# Designing a nanobody against a RelE/ParE family toxin

An aspartate sits midway along a helical face of this type II toxin-antitoxin RelE/ParE family toxin from Collinsella, placing a negative charge beside a hydrophobic patch. All structures and binding effects described here were computed, not measured.

Target sequence: MRSVVYADNFADNVAAIYSHRVLSLLDRRLAAIESHPFIGNPNVRPSLTERFGPTLRTFPVPPYTIVYRYDDERDRLEFLSLPYDHSVW

Starting nanobody, numbered sequentially along its chain: QWQLVESGGGLVQAGGSLRLSCTASGFTFSDNKFGWYRQTAGNEREWVAFIFRTGLTIYADSVKGRFTISRDNAKNTVYLQMNSLKPEDTAVYYCATDDEDESLLSDKYGYWGQGTPVTVSS

This is the structural model for those sequences.
Amino acid sequence: MRSVVYADNFADNVAAIYSHRVLSLLDRRLAAIESHPFIGNPNVRPSLTERFGPTLRTFPVPPYTIVYRYDDERDRLEFLSLPYDHSVW
Amino acid sequence: QWQLVESGGGLVQAGGSLRLSCTASGFTFSDNKFGWYRQTAGNEREWVAFIFRTGLTIYADSVKGRFTISRDNAKNTVYLQMNSLKPEDTAVYYCATDDEDESLLSDKYGYWGQGTPVTVSS
Repeated sequence: MRSVVYADNFADNVAAIYSHRVLSLLDRRLAAIESHPFIGNPNVRPSLTERFGPTLRTFPVPPYTIVYRYDDERDRLEFLSLPYDHSVW
Repeated sequence: QWQLVESGGGLVQAGGSLRLSCTASGFTFSDNKFGWYRQTAGNEREWVAFIFRTGLTIYADSVKGRFTISRDNAKNTVYLQMNSLKPEDTAVYYCATDDEDESLLSDKYGYWGQGTPVTVSS
């Protein structure tokens, strides 16, 4: 059974979203990532790797981007951050 | 045909607890996200909590630590456990969702229950 964890920072980012359409798109993207953890882009900015460690992936939910990690050996997904696309992320 | 039915509201003393239920029919429950909202006599509808299909939950600041949203996909039911209730929590509570296809075309929930009234006395 796949383990899924949402960091407090990620949940706080989501709670700030007012757009129902964006929340619905996020809902679909979370489900897609949970089913296929390797679909996100593994080429992430060094600043993210410095903050969250290695093996990160990103996936867009405009105007936001999901930052997550998948540990294949433990079958563990960690949703870490949801930065706004126009900000420094 | 989509239908949402809330239940579990009532009168409760401040500091008490209450559990609301929202039973959904007419659509695939496990493919949908759900929210709880509340509305006071002043006609202000306020978001309370939200649960994603994956189980992620988020809360309004006014209820964090006191309310818990959960879902039981086998029973097609969403719950709102309300602890440490305050008179300010007095409202009609609604659950809401939308058709998955419609949610990408609209910035509004399309489906709401009839509401269940909650009164918290001091």

In the starting model, that aspartate, Asp27, formed a salt bridge with binder Arg53. The binder's CDR2 loop covered the hydrophobic patch, while CDR3 lay along the target from His20 to Arg28.

Mutant 1. Lys33Ser + Leu56Phe + Ser106Asn was strongly disfavored by the calculation. Lys33 in CDR1 had hydrogen-bonded to target His20 and Ser24, Leu56 had touched target Tyr6, Phe10 and Val14, and Ser106 had made a backbone hydrogen bond to His20. No reliable pose emerged. Serine may have been too short to replace lysine, although no mutation was tested alone.

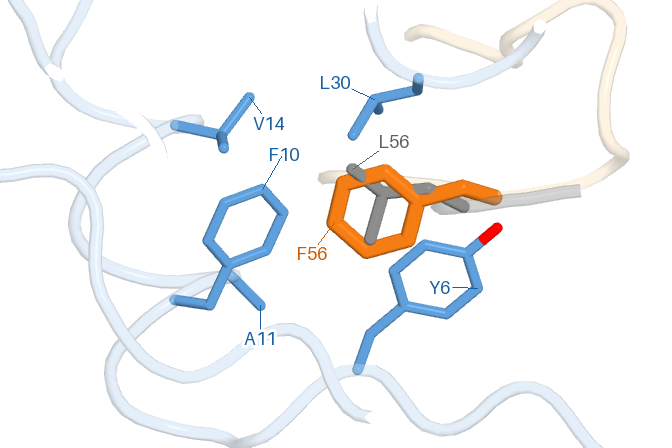
Leu56Phe, with the old side chain gray, the new one orange, and target Tyr6, Phe10, Ala11, Val14 and Leu30 blue. The close-ups each come from a single predicted structure, whose polar contacts are dashed; the text counts only contacts that most of the models share.

Mutant 2. Tyr59Phe + Lys108His left computed binding about the same. Before and after, position 59 only grazed target Ala15, and position 108 target His20. Binder Asp107 lost its hydrogen bonds to the target backbone without evident cost. The starting design was retained.

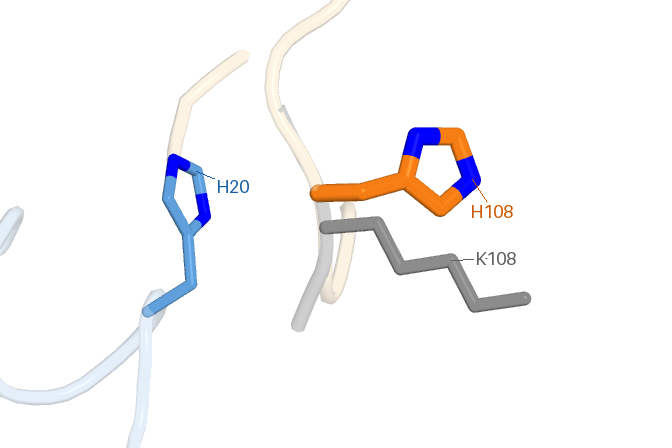
Lys108His beside target His20.

Mutant 3. With Lys33Leu + Arg53Thr, computed binding went down sharply. Leucine could not supply the hydrogen bonds of Lys33, nor threonine the salt bridge from Arg53 to target Asp27. The binder could not be placed with confidence, so the cause remained uncertain.

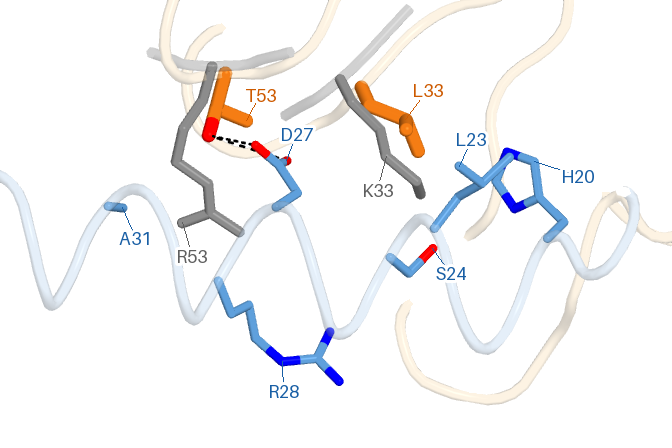
Lys33Leu + Arg53Thr near target His20, Ser24, Asp27 and Arg28.

Mutant 4. Phe52Leu + Leu56Asp + Ser106Tyr was far inferior by the score. Phe52 had rested against target Val14, Leu26, Asp27 and Leu30, with Leu56 covering the adjoining surface. Shrinking the first and charging the second probably suited this largely nonpolar patch poorly, but there was no dependable pose to inspect.

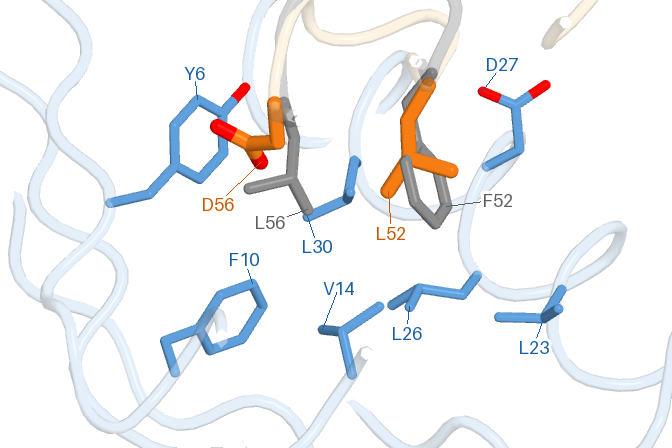
Phe52Leu + Leu56Asp overlaid on the earlier pose, with target Tyr6, Phe10, Val14 and Leu30.

Mutant 5. Lys33Leu + Lys108Leu + Tyr109Ile made the modelled interaction much weaker. Tyr109 had leaned on target His20, and the new contacts could not be assigned. Every mutant lacking Lys33 had now lost a credible pose, suggesting a need for its polar tip and long stem, which lay against target Leu23 and Asp27.

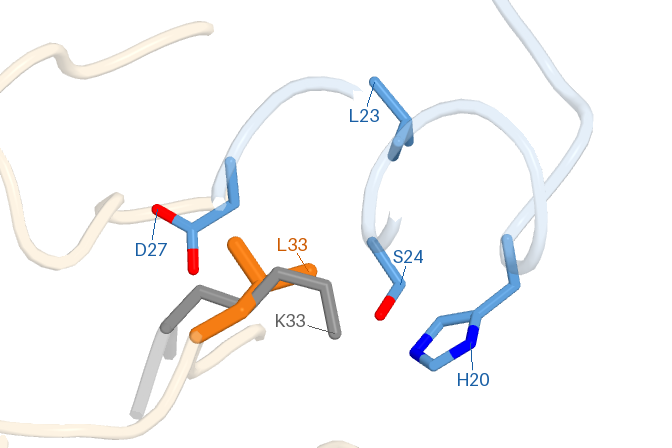
Lys33Leu among target His20, Leu23, Ser24 and Asp27.

Mutant 6. Arg53Gln + Leu56Phe was favored by the calculation and became the best design so far. Gln53 traded the salt bridge with target Asp27 for a hydrogen bond, kept the backbone bond, and removed a positive charge near target Arg28. Phe56 retained the contacts of leucine and also reached target Ala11 and Leu30. Less repulsion, fuller packing or both could explain the gain.

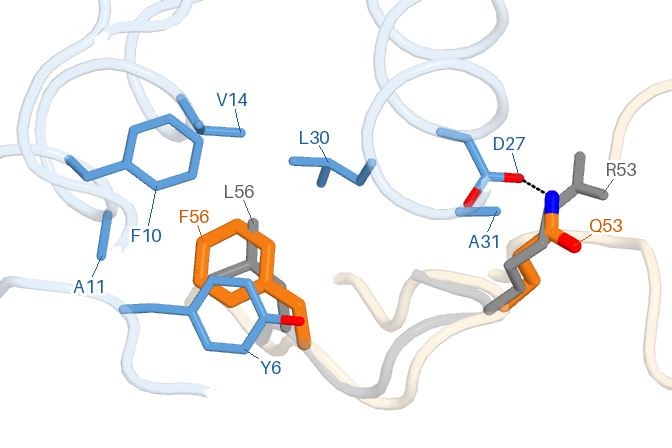
Arg53Gln + Leu56Phe with target Tyr6, Phe10, Ala11, Asp27 and Leu30.

Mutant 7. Tyr109Ile raised computed binding and was carried forward. This CDR3 position still touched target His20 but lost its backbone hydrogen bond there. Elsewhere, backbone hydrogen bonds appeared from binder Lys33 to target Asp27 and from binder Glu100 to target Arg28, so the smaller side chain may have let the loops settle differently.

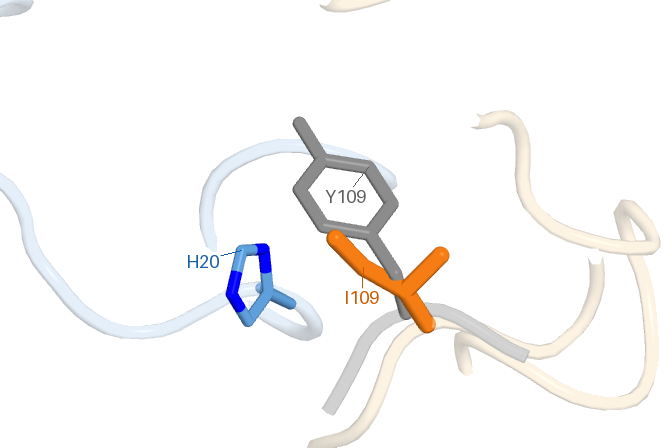
Tyr109Ile beside target His20.

Mutant 8. With Phe56His + Ser103Arg, the modelled interaction got far weaker. The binder adopted a different pose, in which His56 hydrogen-bonded to target Asp27 and touched Leu30, leaving the Tyr6, Phe10, Ala11 and Val14 surface. Position 103 had no persistent contact either way, which pointed to the more polar ring as the likelier cause.

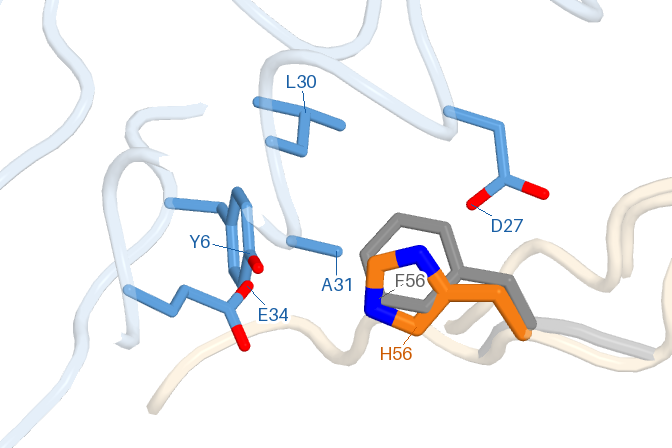
Phe56His with the binders superimposed, near target Tyr6, Asp27 and Leu30.

Mutant 9. Thr54Ile was inferior by the score and was not kept. This CDR2 threonine had hydrogen-bonded to target Tyr6 and Glu34. Isoleucine lay against both, along with Leu30 and Ala31, but had no hydroxyl to offer. In this background, the added packing apparently did not repay the lost bonds.

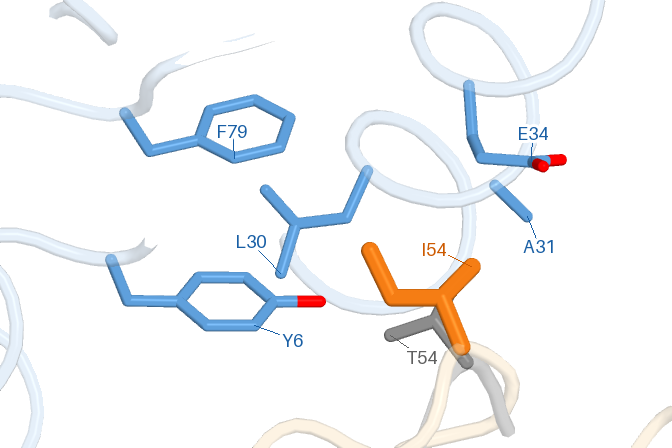
Thr54Ile among target Tyr6, Leu30, Ala31, Glu34 and Phe79.

Mutant 10. Phe52Pro + Phe56Ile sent computed binding steeply down. Both aromatic rings flanking target Val14 were removed, and no trustworthy pose remained. Lost hydrophobic coverage was a plausible reason, and proline may also have distorted CDR2.

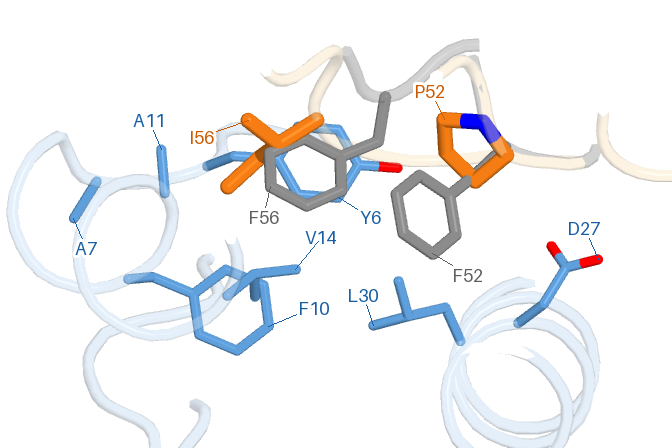
Phe52Pro + Phe56Ile overlaid on the earlier pose, with target Tyr6, Phe10, Val14 and Asp27.

Mutant 11. Asp31Leu was about equal by the score and was not adopted. Either side chain at this CDR1 position merely brushed target Asp27, so removing the negative charge presumably relieved little repulsion.

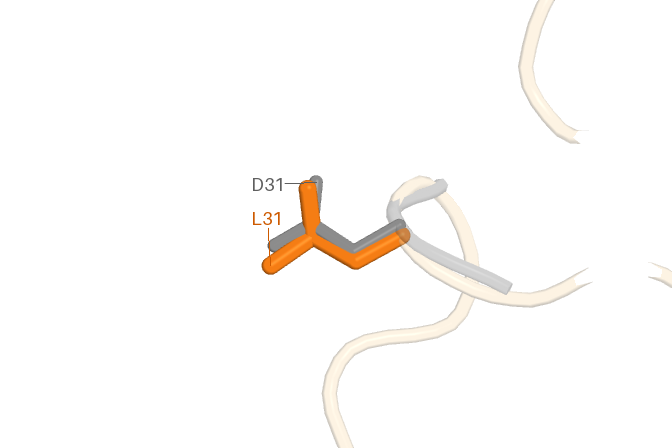
Asp31Leu, with no target residue near enough to draw.

Mutant 12. After Glu100Ser + Asp101Ser, the modelled interaction was essentially unchanged. Position 100 lost its backbone hydrogen bond to target Arg28, which both serines only skimmed. These CDR3 acids seemed dispensable in this background, though they stayed in the best design so far.

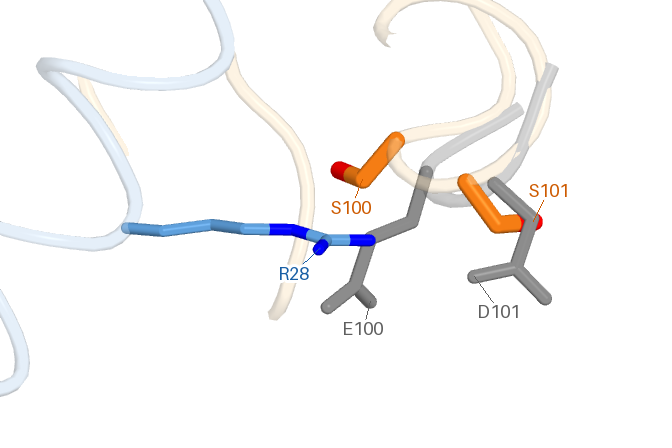
Glu100Ser + Asp101Ser beside target Arg28.

Mutant 13. Lys108Val + Gly110Ile made the modelled interaction stronger, and both mutations were kept. Where lysine had scarcely reached target His20, valine nestled against His20 and Arg21. Ile110 supplied a side chain that glycine lacked and took over the His20 contact from binder Ile109. Nonpolar packing around the histidine probably helped, though the two contributions were not separated.

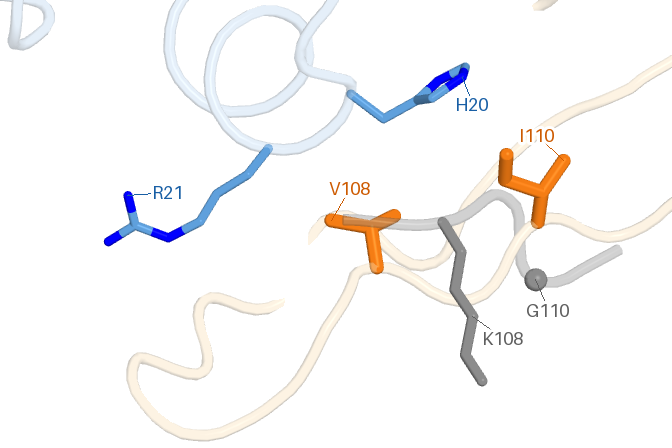
Lys108Val + Gly110Ile with target His20 and Arg21.

Mutant 14. Ile58Leu + Glu102Tyr + Ile110Pro was heavily disfavored by the calculation. Leu58 still met target Ala11 and Val14 but lost Ala15, as did binder Trp47. Pro110 gave up target His20, which binder Ile109 regained, and position 102 stayed out of steady contact. Poorer fit at either end of the site could have been responsible.

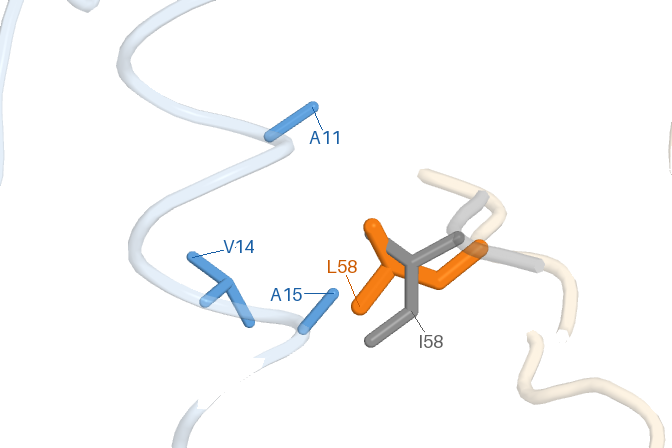
Ile58Leu beside target Ala11, Val14 and Ala15.

Mutant 15. Gln53Thr + Thr54Ile + Glu102Arg was superior by the score and became the best design so far. Thr53 preserved the hydrogen bonding to target Asp27, while Ile54 again exchanged hydrogen bonds for packing. Arg102 made no lasting contact, but target Arg28 gained a salt bridge with binder Asp101 and a backbone hydrogen bond with binder Asp31. Since Thr54Ile alone had been disfavored, its partners or the intervening CDR3 mutations may have altered or outweighed its effect.

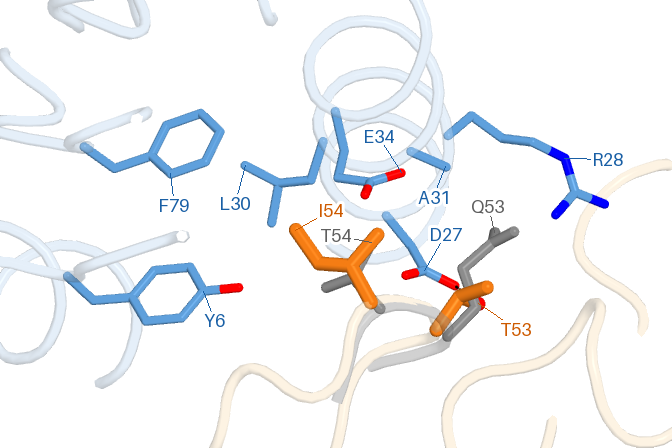
Gln53Thr + Thr54Ile with target Tyr6, Asp27, Arg28, Leu30 and Glu34.

Mutant 16. With Phe56Ile + Ser103Tyr, computed binding fell a long way. Ile56 left the target's helical Phe10, Ala11 and Val14 for Val4 and Phe79, keeping only Tyr6. Position 103 exchanged a backbone hydrogen bond to target Arg21 for contact with Arg28. The shift suggested that isoleucine could not hold CDR2 where phenylalanine had, although the bulky tyrosine may have contributed.

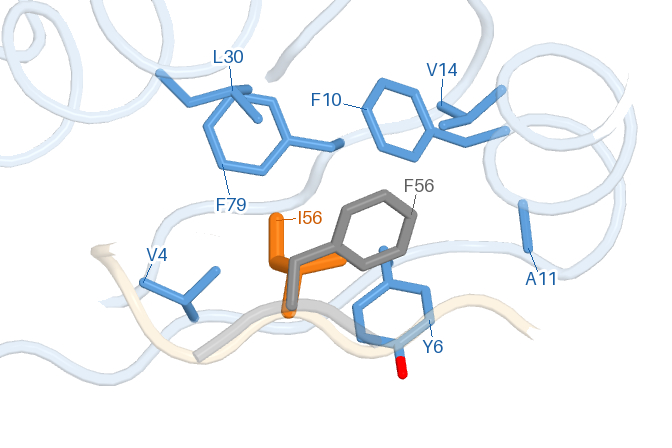
Phe56Ile among target Val4, Tyr6, Phe10, Val14 and Phe79.

Mutant 17. Ile54Asp + Leu104Met proved greatly inferior by the score. Ile54 had adjoined target Leu30 and Glu34, and Leu104 had covered target Ser24 and Leu25. No convincing pose was found, but a carboxylate between nonpolar residues and another acid would be expected to fit badly.

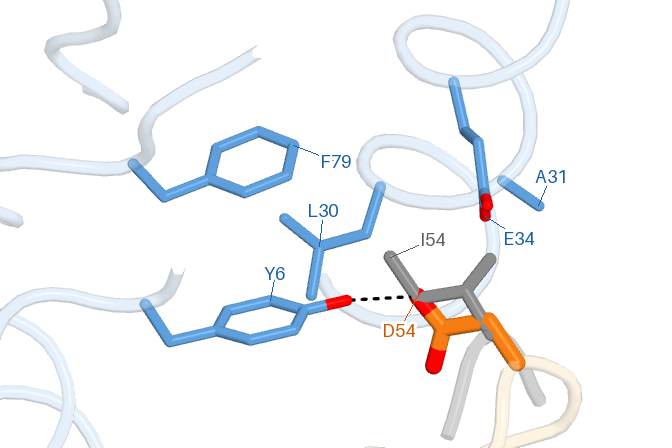
Ile54Asp near target Tyr6, Leu30, Ala31 and Glu34.

Mutant 18. Phe52Arg + Ser106Ala weakened the modelled interaction severely. Phe52 had contacted target Val14, Leu23, Leu26 and Asp27, while Ser106 had made a backbone hydrogen bond to target Arg21. The mutant's placement was uncertain. Despite the nearby aspartate, arginine was probably a poor substitute for a ring in such hydrophobic surroundings.

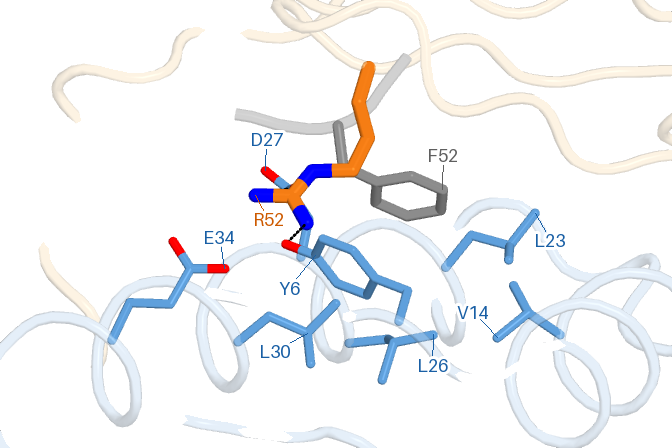
Phe52Arg among target Val14, Leu23, Leu26 and Asp27.

The best design overall was mutant 15, with computed binding far above that of the start. It carried Arg53Thr + Thr54Ile + Leu56Phe + Glu102Arg + Lys108Val + Tyr109Ile + Gly110Ile.

Final sequence: QWQLVESGGGLVQAGGSLRLSCTASGFTFSDNKFGWYRQTAGNEREWVAFIFTIGFTIYADSVKGRFTISRDNAKNTVYLQMNSLKPEDTAVYYCATDDEDRSLLSDVIIYWGQGTPVTVSS

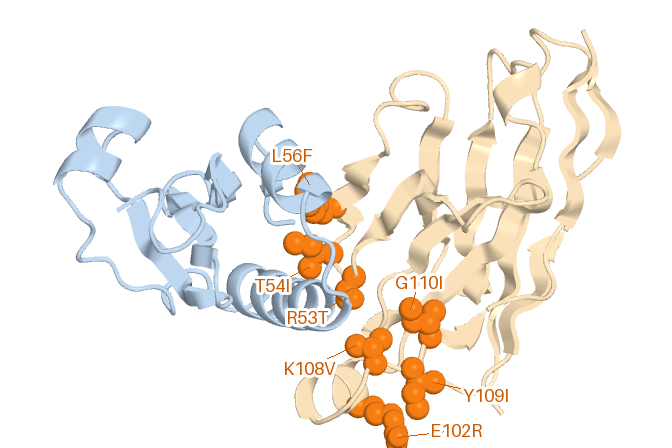
The final complex, with the target pale blue, the binder pale orange, and side chains that differ from the start as orange spheres.

Against this target, the predictions favored a hydrophobic CDR2: Phe52 against target Val14, Leu23 and Leu26, Phe56 over target Tyr6 and Phe10, and Ile58 beside target Ala11 and Ala15. Around target Asp27 and Ser24, they favored a neutral hydrogen-bonding residue at binder position 53 and lysine at 33. Position 54 accepted threonine or, depending on context, isoleucine. Near target His20, branched nonpolar side chains at binder positions 108 to 110 were preferred.

The predictions disfavored designs that replaced Lys33, put charged or smaller side chains at 52 or 56, placed an acid at 54, or introduced proline at 52 or 110. Most of those mutations came in combinations, so their individual costs remained inferences.